Designing a helical minibinder for an antibiotic biosynthesis monooxygenase

The target is an antibiotic biosynthesis monooxygenase from Actinomycetes, and the sequence used here may cover just one domain. Its site lies along a helical stretch, a loop and the start of a strand, and combines charged side chains with exposed hydrophobic ones.

Target sequence: MIVRMWEATIAPGRYDEAVEWVRRDLVKRALFTAGCMAAEILVHEGSPASVVLLTRWDVAPVFAEGPPDGMFVRARAQHLQTLRPDIA

The starting design is a minibinder of 63 residues: MTKKEEYKILEKQWEIVAKIVTKLNKIDKKIDDKNKKSKKKIEKIRNKLENIYDIIDDELDKI

Backbone model:
């Protein structure tokens, strides 16, 4: 299982707009890319504010988030491997 | 019904569609890739769910 972690710092004054874009547009793109197993949004409502989209995949997805110009100060994505503790 | 209440109802339906899509993708994972008939049926269902998602999203924009 692979987790794609997309994280971004939200431009000042655009918190509600940015979170709504993530919830509706970005999550849609992820959900309807083949292999998407889950999506979870995490937010930090601070100064600066930030948002994280975690998506889970069998195979690393081929897509880019493509945020609107000026909505985020910075953004990055990385793929993480999941580890399970040894139970047996 | 207020616009806030209408928005919340549509938002709930949007979330239900998203949950159905993730469950569909989990089923798709369990189906053997050689079973092309079942894979095509799942793809058709996914496309229909995307259309529903878009309809709900468009209605949310009107509020």
């Amino acid at each position: 299982m692979i987790v794609r972690m997309w994280e971004a710092t939200i431009a000042p004054g655009r918190y509600d707009e940015a979170v709504e874009w993530v919830r509706r547009d970005l999550v849609k793109r992820a959900l309807f890319t083949a292999g998407c197993m889950a999506a979870e949004i995490l937010v930090h409502e601070g100064s600066p504010a930030s948002v994280v989209l975690l998506t889970r995949w069998d195979v690393a997805p081929v897509f880019a988030e493509g945020p609107p110009d000026g909505m985020f100060v910075r953004a990055r994505a990385q793929h993480l491997q999941t580890l399970r503790p040894d139970i047996a | 019904m207020t616009k806030k209440e209408e928005y919340k109802i549509l938002e709930k339906q949007w979330e239900i569609v998203a949950k159905i899509v993730t469950k569909l993708n989990k089923i798709d994972k369990k189906i053997d890739d050689k079973n092309k008939k079942s894979k095509k049926k799942i793809e058709k269902i996914r496309n229909k769910l995307e259309n529903i998602y878009d309809i709900i999203d468009d209605e949310l924009d009107k509020i």

All structures are computed, and the outcomes express predicted interface quality with no experiment behind them.

The target's helix presents Glu20, Arg23, Arg24 and Lys28, followed by the hydrophobic Leu31 and Phe32. Met37 lies on the strand, with Asp58 in a nearby loop. The binder's first helix runs across the site from Glu20 to Asp58, while its second faces Phe32, Lys28 and Arg24. Each step mutates the binder and compares the result with the reference, the best design so far, which is initially the starting design.

Step 1, W14E, is neither favored nor disfavored by the calculation. Trp14, in the binder's first helix, lies against the target's Arg23, whereas glutamate makes no lasting contact despite its complementary charge. Binder Arg46 gains contact with target Ala34. The large ring appears dispensable in this design, and the reference stays.

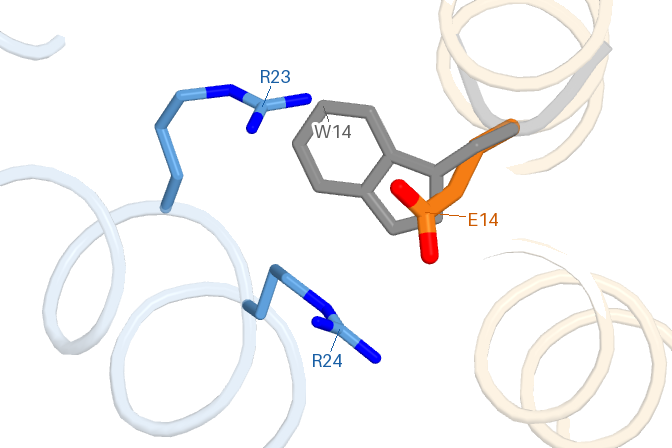
W14E near target Arg23 and Arg24, with the old side chain in gray, the new one in orange and target residues in blue. Each close-up shows one of several predicted models, with close polar atoms joined by dashes; the description keeps to bonds found in a majority of the models.

Step 2, L60D, leaves predicted stability about the same. Leu60, late in the binder's second helix, rests on target Arg24. Aspartate forms a salt bridge with that arginine but also comes close to the target's negative Glu20, so attraction and repulsion may cancel. The mutation is not kept.

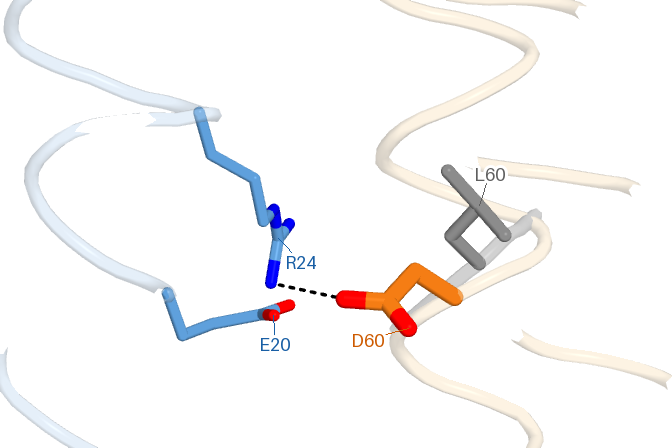
L60D with target Glu20 and Arg24.

Step 3, T22S, is disfavored by the calculation. Thr22 of the binder's first helix packs against target Met37, and with serine the binder can no longer be placed reliably. Serine keeps the hydroxyl but lacks threonine's methyl group, which suggests that nonpolar contact with the methionine matters. Threonine stays.

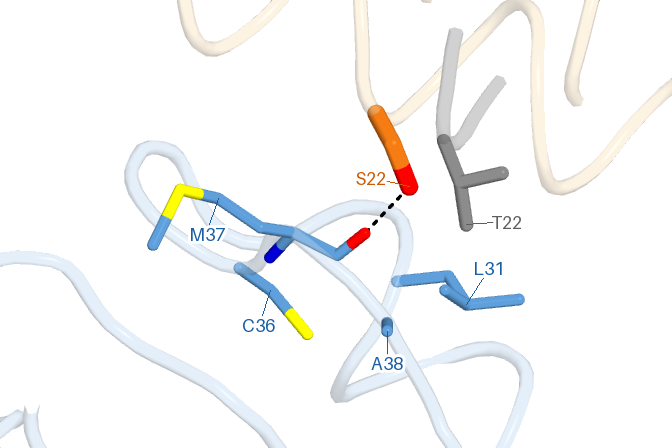
T22S with target Leu31, Cys36, Met37 and Ala38.

Step 4, D57Y, makes no appreciable difference to the prediction. Asp57, in the binder's second helix, forms a salt bridge and a backbone hydrogen bond with target Arg24, but sits near the like charge of target Asp25. Tyrosine gives up all of these and simply leans on Arg24, while binder Leu60 loses touch with that arginine. The trade seems even, and the reference is unchanged.

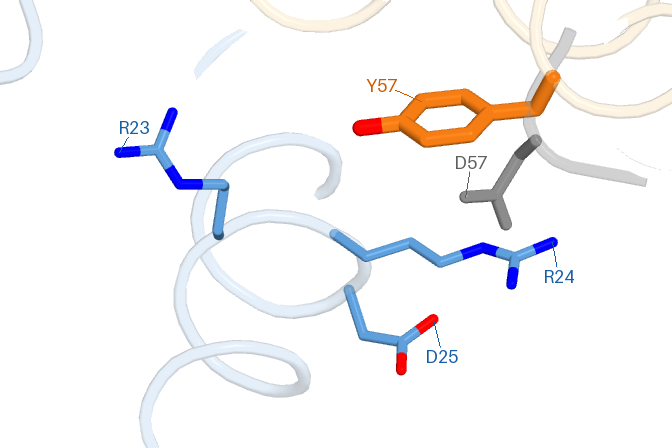
D57Y with target Arg23, Arg24 and Asp25.

Step 5 combines R46M and E50R, and the calculation is indifferent to the pair. Both positions are in the binder's second helix and touch target Phe32 before and after, although position 50 loses contact with target Lys28. Arginine, methionine and glutamate all have methylene groups that can lie against a ring, which may explain the tolerance. Neither mutation is retained.

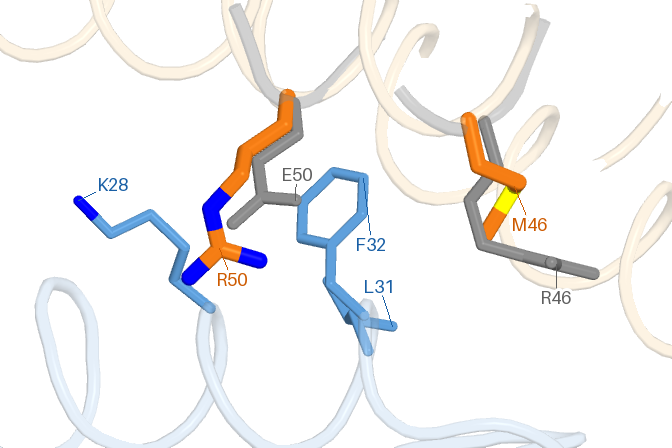
R46M and E50R with target Lys28, Leu31 and Phe32.

Step 6, T22D with K29L, is predicted to destabilize the complex. In the reference, binder Thr22 and Lys29 both contact target Met37 from the first helix, and Lys29 also forms a salt bridge with target Asp58. The mutant has no dependable binding pose. A carboxylate would suit the methionine poorly, and leucine cannot pair with an aspartate, but their effects cannot be separated. Both are dropped.

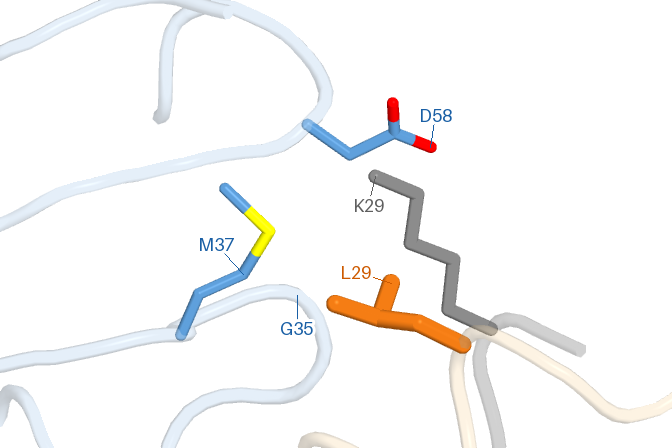
K29L with target Gly35, Met37 and Asp58.

Step 7, L49N with D54H, is strongly disfavored by the calculation. In the binder's second helix, Leu49 only grazes target Phe32, while Asp54 forms a salt bridge with target Lys28. The mutant's placement is too uncertain for contacts to be read. Losing the charge pair could be responsible, as could replacing a helix-friendly, hydrophobic leucine with asparagine. The reference stands.

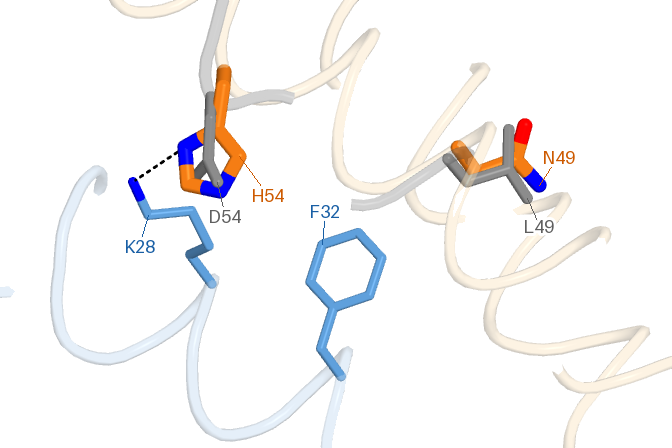
L49N and D54H with target Lys28 and Phe32.

Step 8, R46N, is predicted to destabilize the complex. Binder Arg46 lies against target Phe32, and with asparagine no convincing pose emerges. Since methionine was tolerated here alongside E50R, length and nonpolar surface probably matter more than positive charge. Asparagine is short, polar and less suited to a helix, and it is not kept.

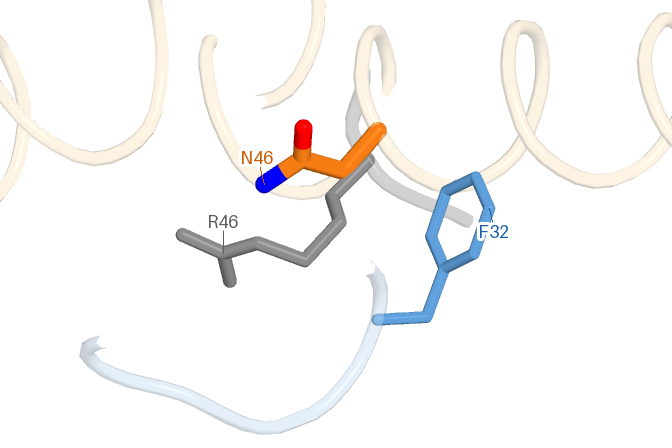
R46N with target Phe32.

Step 9, K29Q, is neutral in the calculation. Glutamine at this binder position still touches target Asp58, but loses the lysine's salt bridge to it and the contact with target Met37. That salt bridge seems to contribute little, as is common for charge pairs exposed to water. The starting design remains the reference.

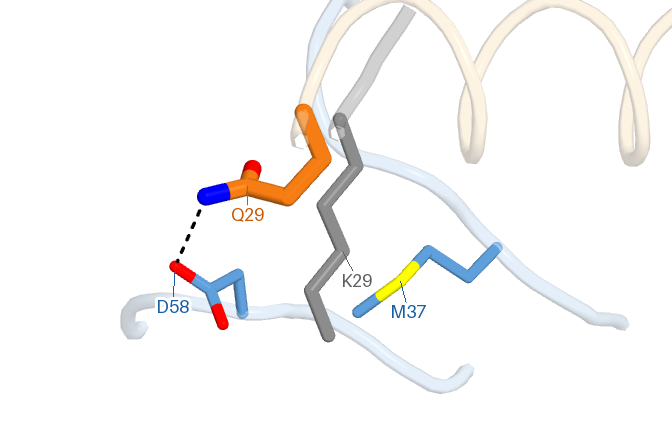
K29Q with target Met37 and Asp58.

Step 10, E43D with L60V, is favored by the calculation. Position 43, in the binder's second helix, has no persistent target contact with either acid, and Val60 only brushes the target Arg24 on which leucine rested. Elsewhere, binder Ala18 gains contact with target Leu31, binder Asp57 is no longer close to target Asp25, and binder Asn25 loses its hydrogen bond to the backbone of target Leu31. These shifts do not clearly explain the gain, and neither mutation can be credited alone. The double mutant becomes the reference.

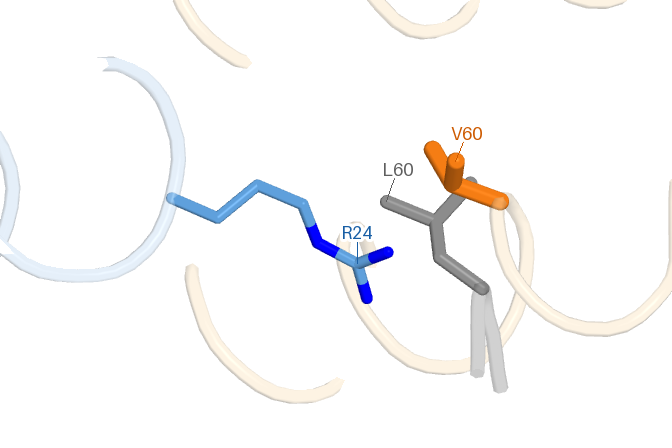
L60V with target Arg24.

Step 11, K29H with D54F, is predicted to destabilize the complex greatly. It removes the binder's salt bridges to target Asp58 and Lys28, respectively, and leaves no reliable pose. Glutamine was tolerated at 29, and the earlier pair that replaced Asp54 was also strongly disfavored, so suspicion falls on position 54. However, Asp54 has not been changed alone, and histidine at 29 may carry its own cost. Neither mutation is kept.

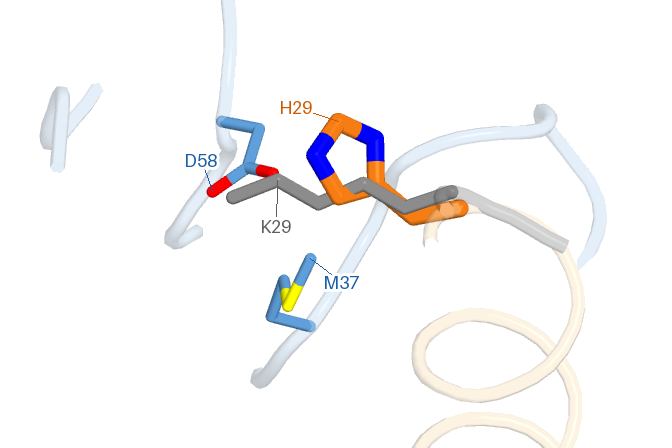
K29H with target Met37 and Asp58.

Step 12, K29S, is predicted to stabilize the complex. Like glutamine, serine keeps contact with target Asp58 while giving up the salt bridge and the contact with target Met37. One helical turn away, binder Asn25 recovers its hydrogen bond to the backbone of target Leu31. A smaller side chain may let the first helix settle against the target more comfortably. K29S joins the reference.

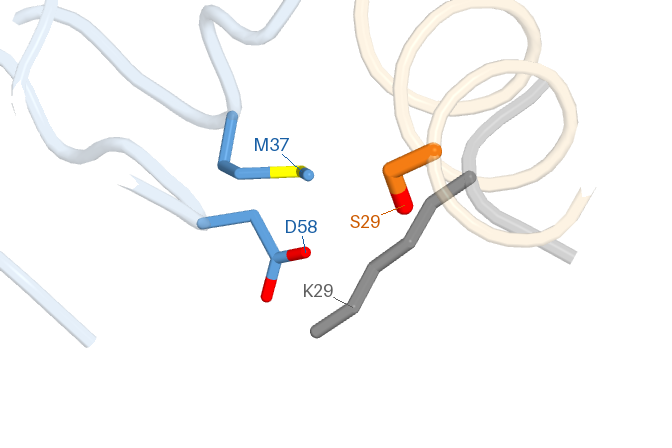
K29S with target Met37 and Asp58.

Step 13, D57S, is favored by the calculation. Serine touches target Arg24 without the aspartate's salt bridge or backbone hydrogen bond. On the binder's other helix, Glu11 and Trp14 gain packing against target Arg23 and Glu15 forms a salt bridge with it, while Ser29 loses contact with target Asp58. Tyrosine at 57 also shed the charge but brought no gain, so small size may be what allows this adjustment. D57S is carried forward.

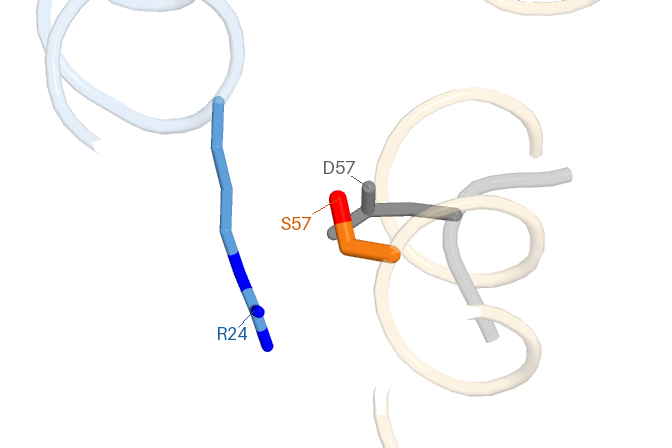
D57S with target Arg24.

Step 14, E15D, leaves the predicted stability essentially unchanged. The shorter acid on the binder's first helix still forms a salt bridge with target Arg23. Binder Tyr7 and Trp14 gain contact with target Glu20, while binder Glu50 loses its salt bridge to target Lys28. Either acid appears to serve, and the reference keeps glutamate.

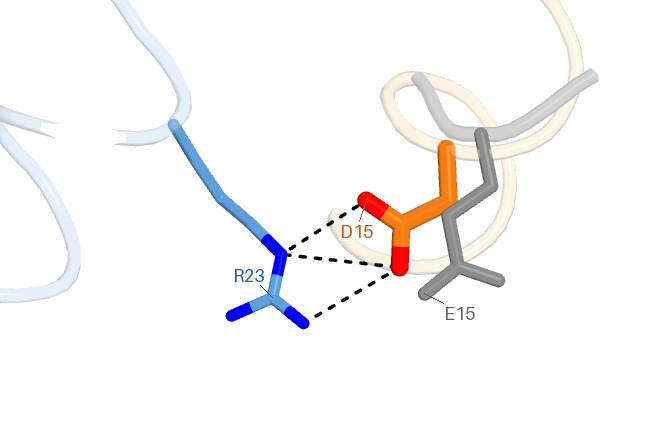
E15D with target Arg23.

Step 15, E11M with A18L, is strongly disfavored by the calculation. Binder Glu11 lies along target Arg23 and pairs with its charge, whereas methionine hardly reaches it. Leu18 contacts target Leu31, as alanine did. Binder Trp14 and Glu15 lose their hold on Arg23, and binder Tyr53 loses its packing on target Arg24, although binder Ser57 gains a hydrogen bond there. The first helix seems to be displaced, and both mutations are discarded.

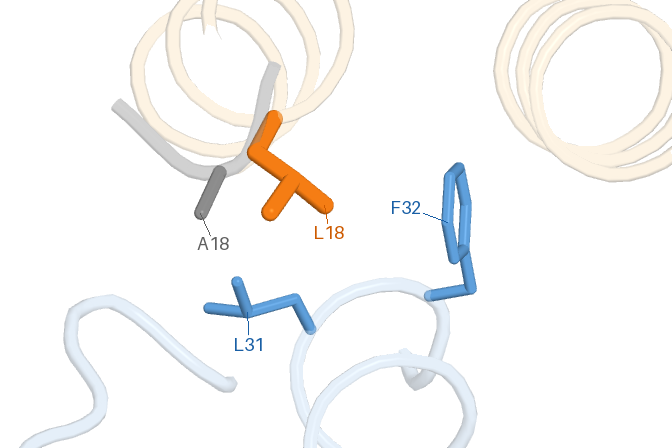
A18L with target Leu31 and Phe32.

Step 16, E11M alone, is predicted to destabilize the complex, though less than the pair. Methionine packs against target Arg23 but cannot form a salt bridge, and the bridge from binder Glu15 disappears too. A new one between the binder's own Asp58 and target Arg24 evidently does not compensate. Charge therefore seems important at 11, and the comparison with step 15 suggests that A18L adds a further penalty, perhaps through crowding. The reference keeps Glu11.

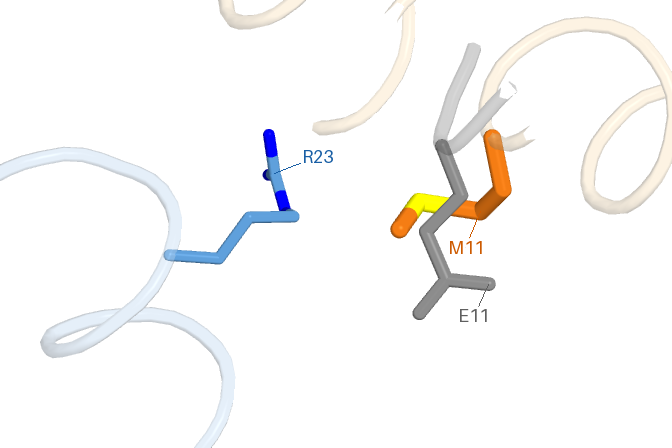
E11M with target Arg23.

Step 17, K12N, is neither favored nor disfavored by the calculation. Although it is next to Glu11 in the binder's first helix, position 12 makes no sustained target contact as lysine or asparagine, which fits the lack of effect. The mutation is not adopted.

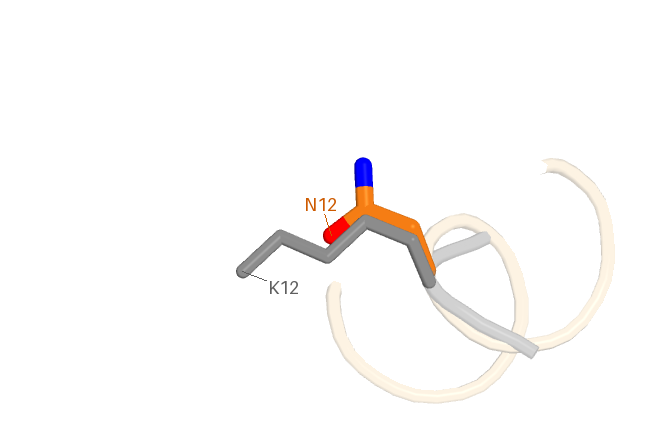
K12N, with no target residue close enough to be drawn.

The best design is the reference established in step 13, carrying K29S, E43D, D57S and L60V. It is strongly favored over the starting design by the calculation, and its interface is predicted with confidence.

Final sequence: MTKKEEYKILEKQWEIVAKIVTKLNKIDSKIDDKNKKSKKKIDKIRNKLENIYDIISDEVDKI

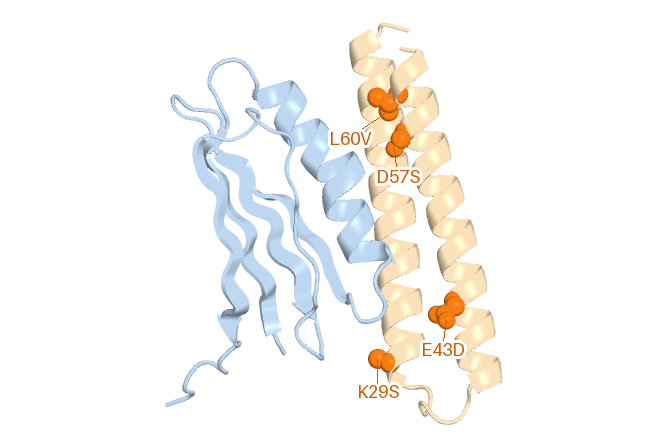
The final complex, with the target in pale blue, the binder in pale orange and side chains that differ from the start as orange spheres.

The predictions favor a binder that covers this target's hydrophobic patch and meets its basic helix with well-placed acids. Binder Ala18 and Val21 contact target Leu31, while Val21, Arg46, Leu49, Glu50 and Tyr53 surround target Phe32. Binder Tyr53 also hydrogen-bonds to the backbone of target Arg23, and binder Asn25 to that of target Leu31 and Cys36. Val21, Asn25 and Tyr53 were never mutated, so their importance is inferred from the models alone. Position 18 appears to need a small side chain, position 22 a threonine-like nonpolar surface against target Met37, and position 46 a long side chain against Phe32.

Among the charges, the predictions favor glutamate at binder position 11 and accept either acid at 15, both facing target Arg23. Binder Asp54, opposite target Lys28, looks worth keeping, though the evidence comes only from paired mutations, and binder Asp61 pairs with target Arg24. Not every salt bridge is useful, since the calculation prefers a small serine to the charged residues at 29 and 57. The changes to avoid are removing the charge at 11, adding bulk at 18, putting serine at 22 or asparagine at 46 and, more tentatively, replacing the acid at 54.